# Reading the interface of a minibinder and a Knr4/Smi1-like protein

A tryptophan stands out on one helix of the target, a Knr4/Smi1-like domain-containing protein from Methanomicrobiaceae. It belongs to a hydrophobic patch bordered by charged residues, and both helices of a 63-residue minibinder rest against it. All structures and binding outcomes here are computed predictions, and none comes from an assay.

Target sequence: MLAMKKIHWENTEKKRDDFDELIPCIEKAFLLTFPEDFKTCAIENGGGSPSPCRFNVENKKEKKFTKLLSLNPRSKDFFWRHYVAAGWHPLGYRGDPYPIAQDAEGNYICLDYEGCYPPKIVYVTAKWATTGWKTIISDSFSAFLKMLY

Starting binder: LKGNPLYMEIIAALRDIKKEVRAKLKKEGFQPAKDPKLAKKVAKIIIKRLDEKIKVMEEIEKQ

Predicted complex (target, then binder):
């Protein structure tokens, strides 16, 4: 049996018993399809913090993944609440990366549907309004999790 | 979709988010881009998108 890299999640929100019914409602409401690897993780670990948590952006820029956002509309960390925060720069009007995690600096890891499905994983910063605001991290959520060290 | 409590829960969350956006605009601390005029423009676009989304969901609920 091959050993798989294991991520330990702390401080997760209580899992909703009705997520199987709720998530399709969210997908219909927002006209999106969550990739299965993200959806499976978010159901179990929403609101939680991974260990290991470090990743790199733009080669050699270390960041720390601090919180997986929630698919629970009642959560203070419901991803759409953070969509507003991530969108106070131009991304909010361009149809647009959806935040799914936050780093230690208050920046976001997002699903980016711009080119294709499944969406790519992008890093979104709030320090700019015009250029350089979105950087591709990986081709999938699973690939992103494997980058954590 | 008539009376679906899960859809109504999502609508309620969108209404709460709209209130939060308006409250942050009043405080003028809502400035991820360091440009208050741009921040206000982006926030108004987000509120408009939320209103449109809520309206569509409410229309589906009536059917």
């Amino acid at each position: 049996m091959l050993a798989m890299k294991k991520i330990h999640w702390e401080n997760t929100e209580k899992k909703r018993d009705d997520f199987d019914e709720l998530i399709p409602c969210i997908e219909k409401a927002f006209l999106l399809t969550f990739p299965e690897d993200f959806k499976t993780c978010a159901i179990e670990n929403g609101g939680g913090s991974p260990s290991p948590c470090r990743f790199n952006v733009e080669n050699k820029k270390e960041k720390k993944f601090t919180k997986l956002l929630s698919l629970n509309p009642r959560s203070k960390d419901f991803f759409w609440r953070h969509y507003v925060a991530a969108g106070w720069h131009p991304l909010g009007y361009r149809g647009d990366p959806y935040p799914i995690a936050q780093d230690a600096e208050g920046n976001y890891i997002c699903l980016d549907y711009e080119g294709c499905y499944p969406p790519k994983i992008v890093y979104v910063t709030a320090k700019w309004a015009t250029t350089g605001w979105k950087t591709i991290i990986s081709d999938s959520f699973s690939a992103f999790l494997k980058m954590l060290y | 979709l008539k009376g679906n409590p899960l859809y109504m829960e999502i609508i309620a969350a969108l209404r709460d988010i709209k209130k939060e956006v308006r409250a942050k605009l009043k405080k003028e601390g809502f400035q991820p881009a360091k440009d208050p005029k741009l921040a206000k423009k982006v926030a108004k676009i987000i509120i408009k998108r939320l209103d449109e989304k809520i309206k569509v969901m409410e229309e589906i609920e009536k059917q």

That tryptophan is target W80, met by L14 and I17 of the binder's first helix and L50 of its second. Each mutant is made from the running best, and its mutation is carried forward only if predicted binding improves.

## The first helix, end to end

I10V shortens a binder isoleucine that lies against target L22, C25, I26 and F30. Compared with the starting design, the mutant is predicted to be equivalent, so I10 stays. Valine keeps only target F30, but new contacts elsewhere may compensate: binder L1, Y7 and L38 reach target K28, A29 and W128, respectively.

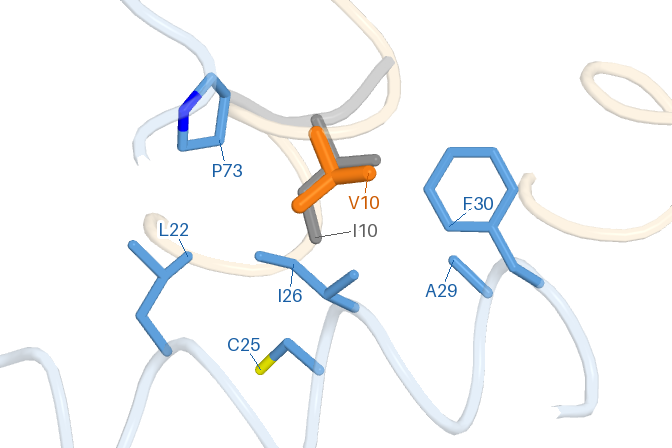
I10V, with the old side chain in gray, the new one in orange, and target L22, C25, I26, A29, F30 and P73 in blue. Only one of the repeated predictions is pictured each time, with dashes for its possible hydrogen bonds; the text counts only contacts that most of the models share.

F30K replaces the binder's own F30, which leans on target W88. With lysine in place, modelled binding is about the same. The lysine finds no lasting partner, while binder I10 picks up target A29, so the aromatic contact looks dispensable.

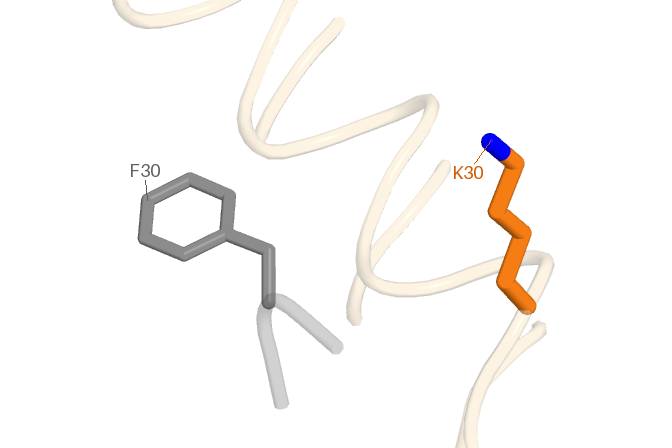
F30K, with the old binder laid onto the new pose and no target residue near enough to draw.

I10W puts tryptophan where isoleucine meets target L22, C25, I26 and F30. Introducing it is expected to lower binding sharply. The mutant cannot be placed reliably on the target, plausibly because the double ring is too large for this hollow.

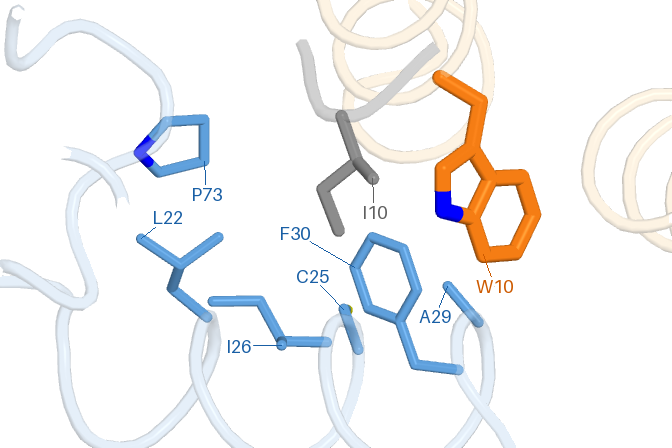
I10W laid onto the earlier pose, among target L22, C25, I26, F30 and P73.

L6R changes a binder leucine resting on target E21, L22 and C25. Its predicted affinity comes out ahead, and it becomes the running best. Arginine keeps those contacts and adds a salt bridge to target D18. A side chain with a polar tip probably suits this acidic edge better than leucine does.

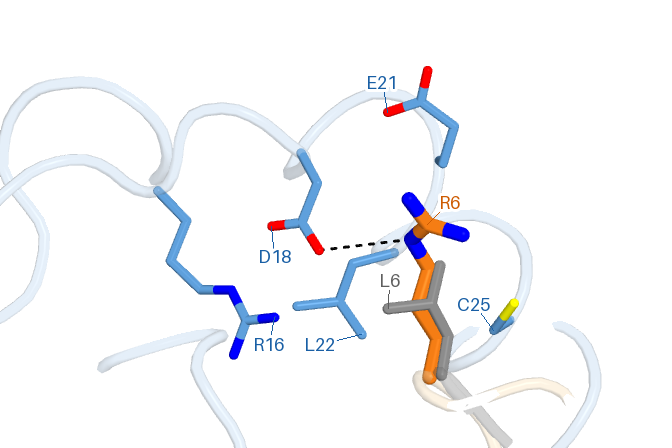
L6R beside target R16, D18, E21, L22 and C25.

K18M alters a binder lysine with no consistent target contact. The computed result is weaker binding, so K18 stays. No dependable pose emerges for the mutant, and the contacts do not explain the loss.

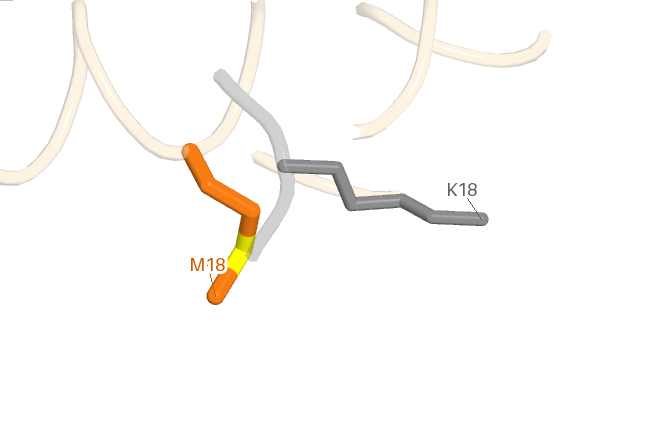
K18M laid onto the earlier pose, with no target residue near enough to draw.

I17L moves the branch point of a binder side chain touching target W80, R81 and V84. Here the model expects binding to fall. Leucine keeps R81 and V84 but loses W80, while binder I10 gains target P73. Since the two side chains are similarly hydrophobic, shape is the likelier cause.

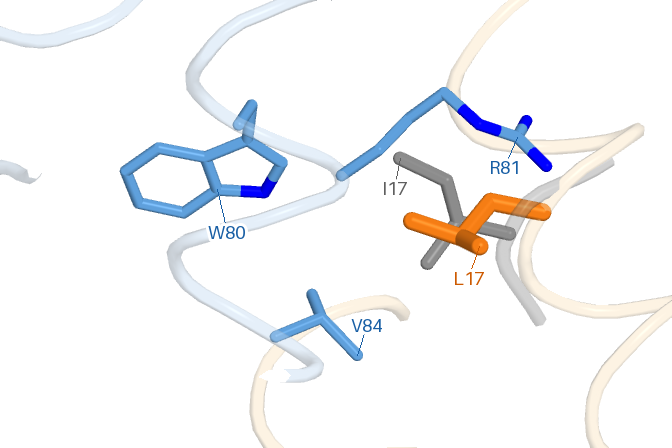
I17L against target W80, R81 and V84.

## The target's loops and hydrophobic patch

V42Y enlarges a valine on the binder's second helix, which in the running best sits against target P90. The prediction is a tie, and V42 remains. Tyrosine only grazes target H89, so its ring appears to add little useful surface. Elsewhere, binder R6 settles against target D18.

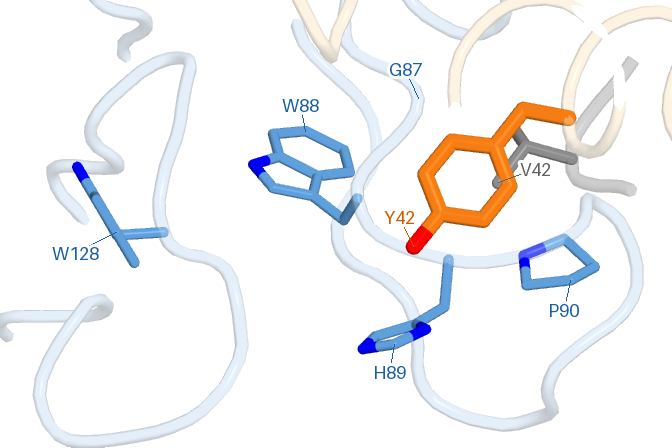
V42Y near target G87, W88, H89, P90 and W128.

I10W is now made in the binder carrying R6, where I10 touches target C25, I26, A29 and F30. With tryptophan in place, predicted binding is far weaker than for the running best. Again no reliable pose is found, which supports the idea of a size limit here.

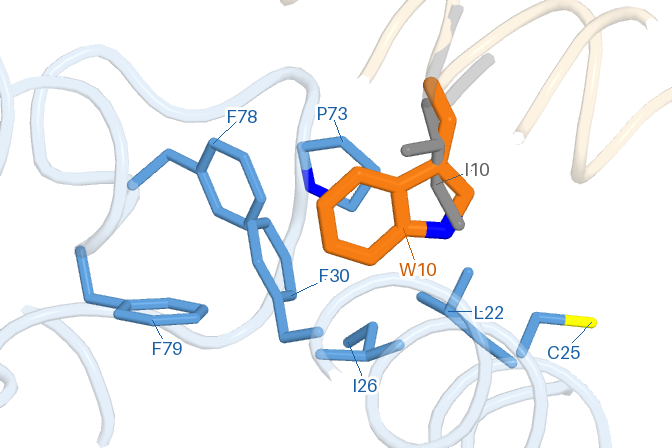
I10W among target L22, C25, I26, F30, P73, F78 and F79.

L38Q swaps a binder leucine lying on target P90 for a polar amide. Introducing it is predicted to leave binding intact, and it is not kept. Glutamine makes no lasting contact, and binder R6 again settles against target D18. The leucine's contact seems to contribute little.

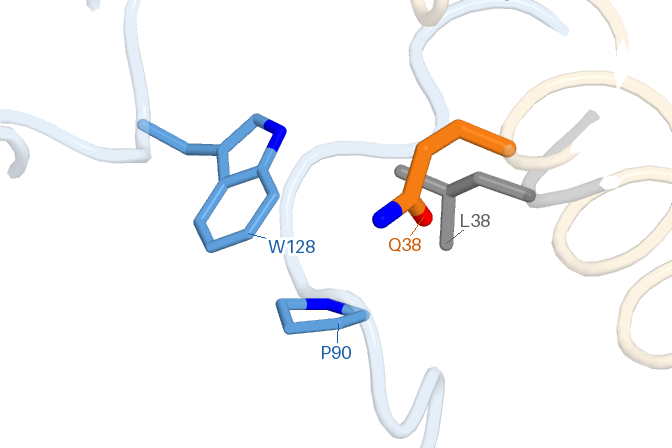
L38Q near target P90 and W128.

I17Y brings an aromatic ring to the spot where isoleucine meets target W80, R81 and V84. Set against the running best, its modelled affinity comes out ahead, so Y17 joins R6. Tyrosine lies against target R81 and V84, and the pose shifts. Binder L1 gains target K28 and binder Y7 gains target A29, although binder E9 moves near the like charge of target D18.

Both tyrosine and leucine give up target W80, so that loss alone cannot decide the outcome. The benefit may come from a flat ring lying along the arginine, from the shifted pose, or from both.

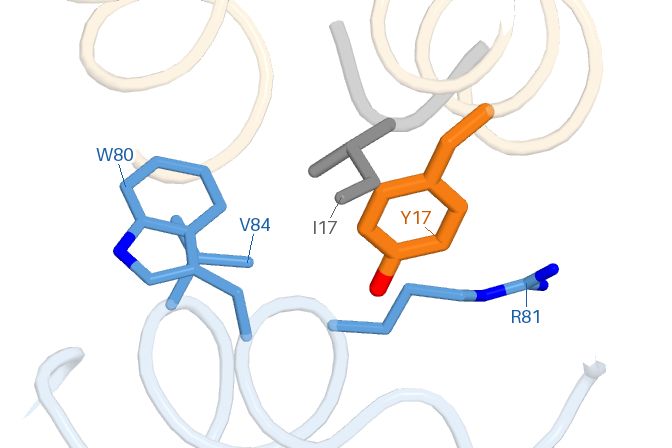
I17Y against target W80, R81 and V84.

V42I adds a carbon to the binder valine, which now contacts target W88 and W128. Computed binding is unaltered, and V42 stays. Isoleucine retains only W128, while binder R49 gains a hydrogen bond to the backbone of target A86. Together with V42Y, this suggests a permissive position.

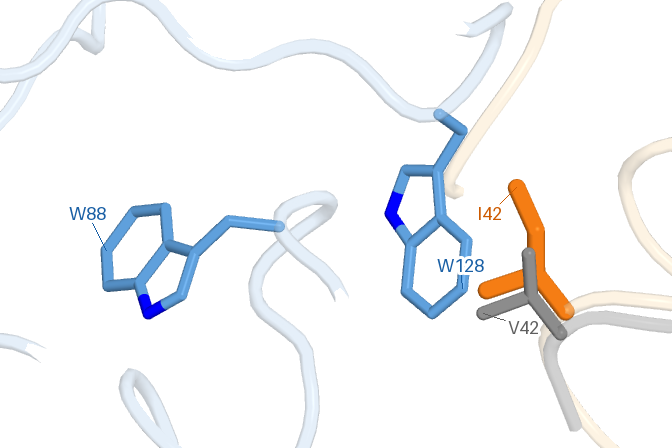
V42I beside target W88 and W128.

## The early turns of the first helix

A12T changes a binder alanine that just brushes target R74. The model expects binding to hold, so A12 remains. Threonine has no stable partner, consistent with a position at the margin of the interface. Binder R49 meanwhile forms a hydrogen bond to the backbone of target H89.

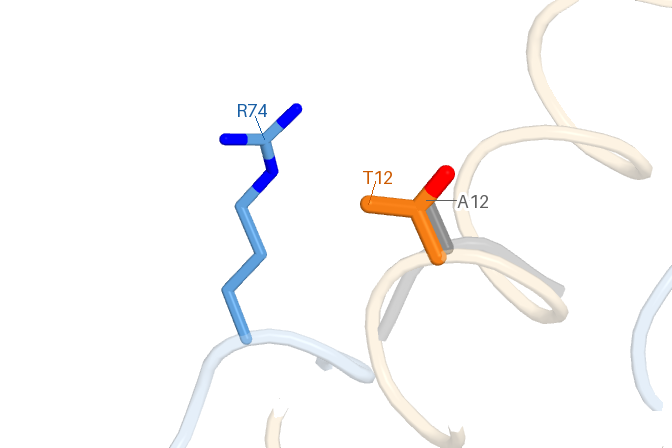
A12T near target R74.

Y7E puts an acid in place of the binder tyrosine covering target C25 and A29. Against the running best, the predicted result is worse. Glutamate keeps only C25, and binder L1 loses target K28. A charged carboxylate is probably a poor cover for these small nonpolar residues.

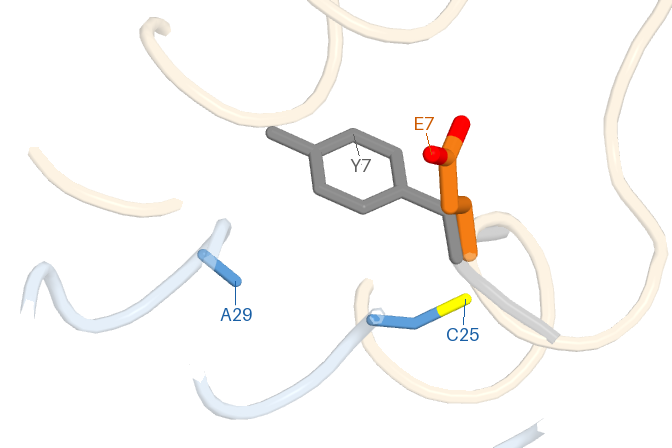
Y7E beside target C25 and A29.

Y7W replaces the same tyrosine, over target C25 and A29, with a larger ring system. With tryptophan in place, predicted binding is stronger, and W7 is carried forward with R6 and Y17. It keeps the old contacts and extends to target K28. The broad indole likely covers more of this helix, perhaps including the hydrocarbon stem of the lysine.

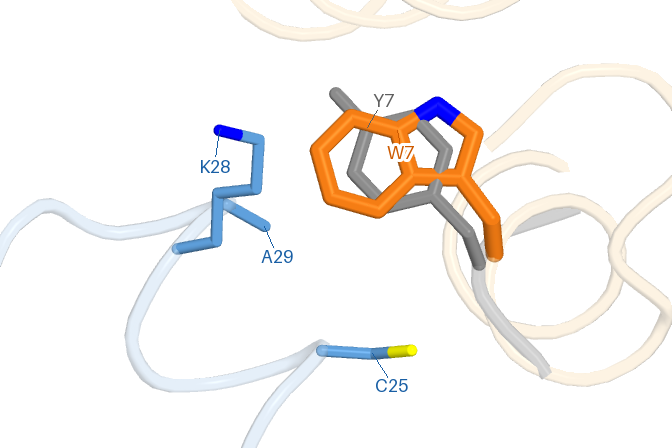
Y7W against target C25, K28 and A29.

## Around the target's V84 and its acidic edge

Y17H places a smaller ring where binder tyrosine meets target R81 and V84. Its predicted affinity comes out even, and Y17 stays. Histidine holds only R81, while binder R49 gains a hydrogen bond to the backbone of target A86. A flat ring beside the target arginine may matter more than reaching the valine.

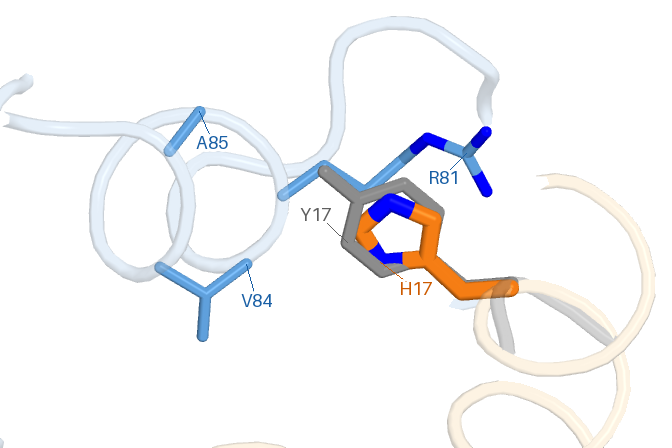
Y17H near target R81, V84 and A85.

V21I enlarges a binder valine that touches target V84 in the starting design but has no regular contact now. The calculation shows essentially unchanged binding, so V21 remains. Isoleucine does not engage the target either, which probably explains the indifference.

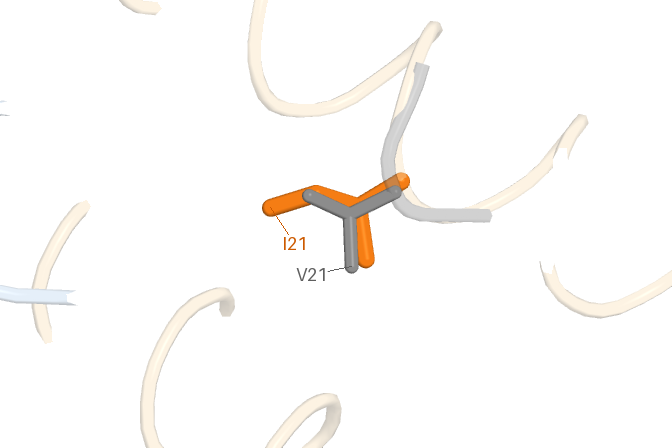
V21I, with no target residue near enough to draw.

R6N shortens the binder arginine that lies along target D18, E21, L22 and C25 and forms salt bridges with both acids. Binding is expected to hold, and R6 stays. Asparagine hydrogen-bonds to D18 and still touches the others, while binder D16 gains a salt bridge to target R74. A positive charge at position 6 thus appears optional.

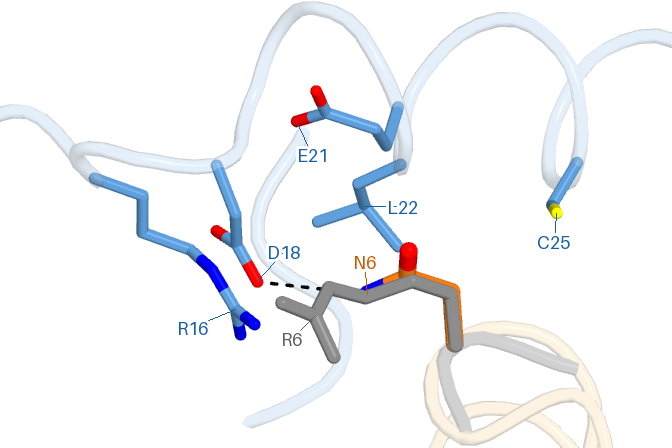
R6N beside target R16, D18, E21, L22 and C25.

I46W adds bulk where the binder's second helix rests on target V84 and A85. Introducing it is predicted to lower binding. Tryptophan reaches target W80, Y83 and V84, but binder R49 loses both its packing against V84 and its hydrogen bond to that residue's backbone. The ring plausibly displaces something more useful than it supplies.

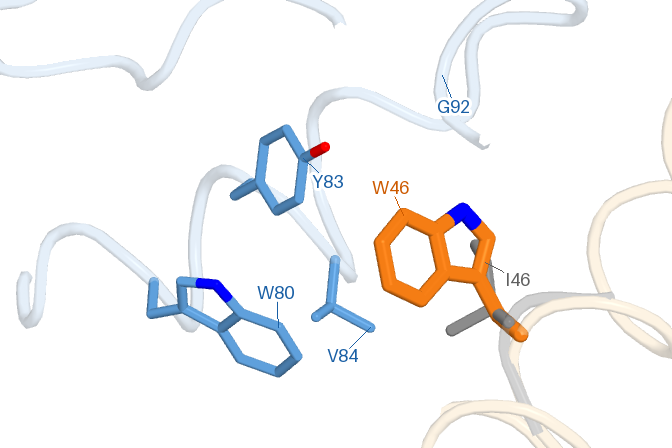
I46W, with the old binder laid onto the new pose, near target W80, Y83, V84 and G92.

R6G removes the binder side chain that pairs with target D18 and E21 and covers L22 and C25. Mutant and running best are predicted to be equivalent, so R6 is retained. Glycine only skims target L22 and C25, and binder Y17 loses target V84. However, binder E9 meets target R16 and escapes the like charge of target D18, while target R74 gains packing from binder A13 and a salt bridge from binder D16.

These adjustments may offset the missing arginine. Since glycine and asparagine both match it in this background, the earlier gain from L6R may owe as much to removing leucine as to adding a salt bridge.

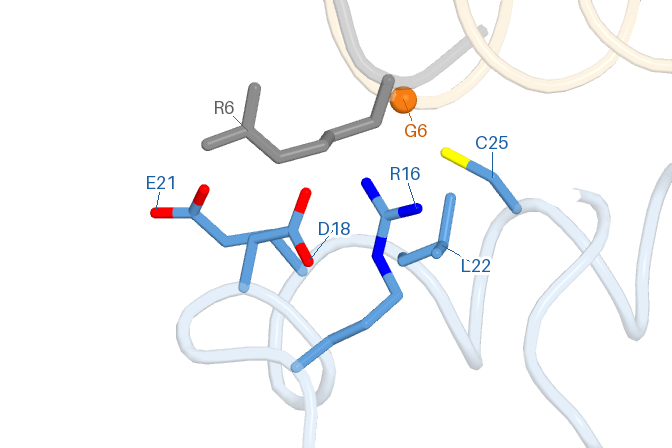
R6G beside target R16, D18, E21, L22 and C25.

## The whole interface

The best design overall carries L6R, Y7W and I17Y. It is predicted to bind far better than the starting design, and its interface is modelled with confidence.

Final binder: LKGNPRWMEIIAALRDYKKEVRAKLKKEGFQPAKDPKLAKKVAKIIIKRLDEKIKVMEEIEKQ

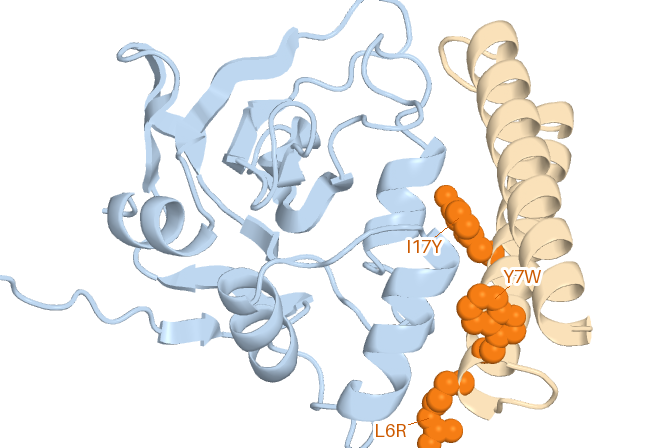
The final complex, with the target in pale blue, the binder in pale orange, and the side chains changed by L6R, Y7W and I17Y as orange spheres.

The predictions favor a compact hydrophobic residue, isoleucine or valine, at binder position 10 against target F30, with aromatic rings on either side. Position 7 does best with tryptophan across target C25, K28 and A29. Position 17 prefers tyrosine or histidine beside target R81. At the acidic edge, position 6 favors arginine over leucine, though asparagine and glycine serve about as well in the final background.

Binder L14 and L50 cover target W80, binder E9 pairs with target R16 and R74, and binder E20 pairs with target R81. Binder R49 and K53 hydrogen-bond to the target backbone. None of these is mutated, so their value is inferred from the modelled contacts alone. Binder positions 12, 21, 30, 38 and 42 tolerate the substitutions tried, without gain.

Above all, the predictions argue against tryptophan at binder position 10. They also disfavor tryptophan in place of I46, glutamate at 7, leucine at 17 and, for reasons the contacts do not reveal, methionine in place of K18.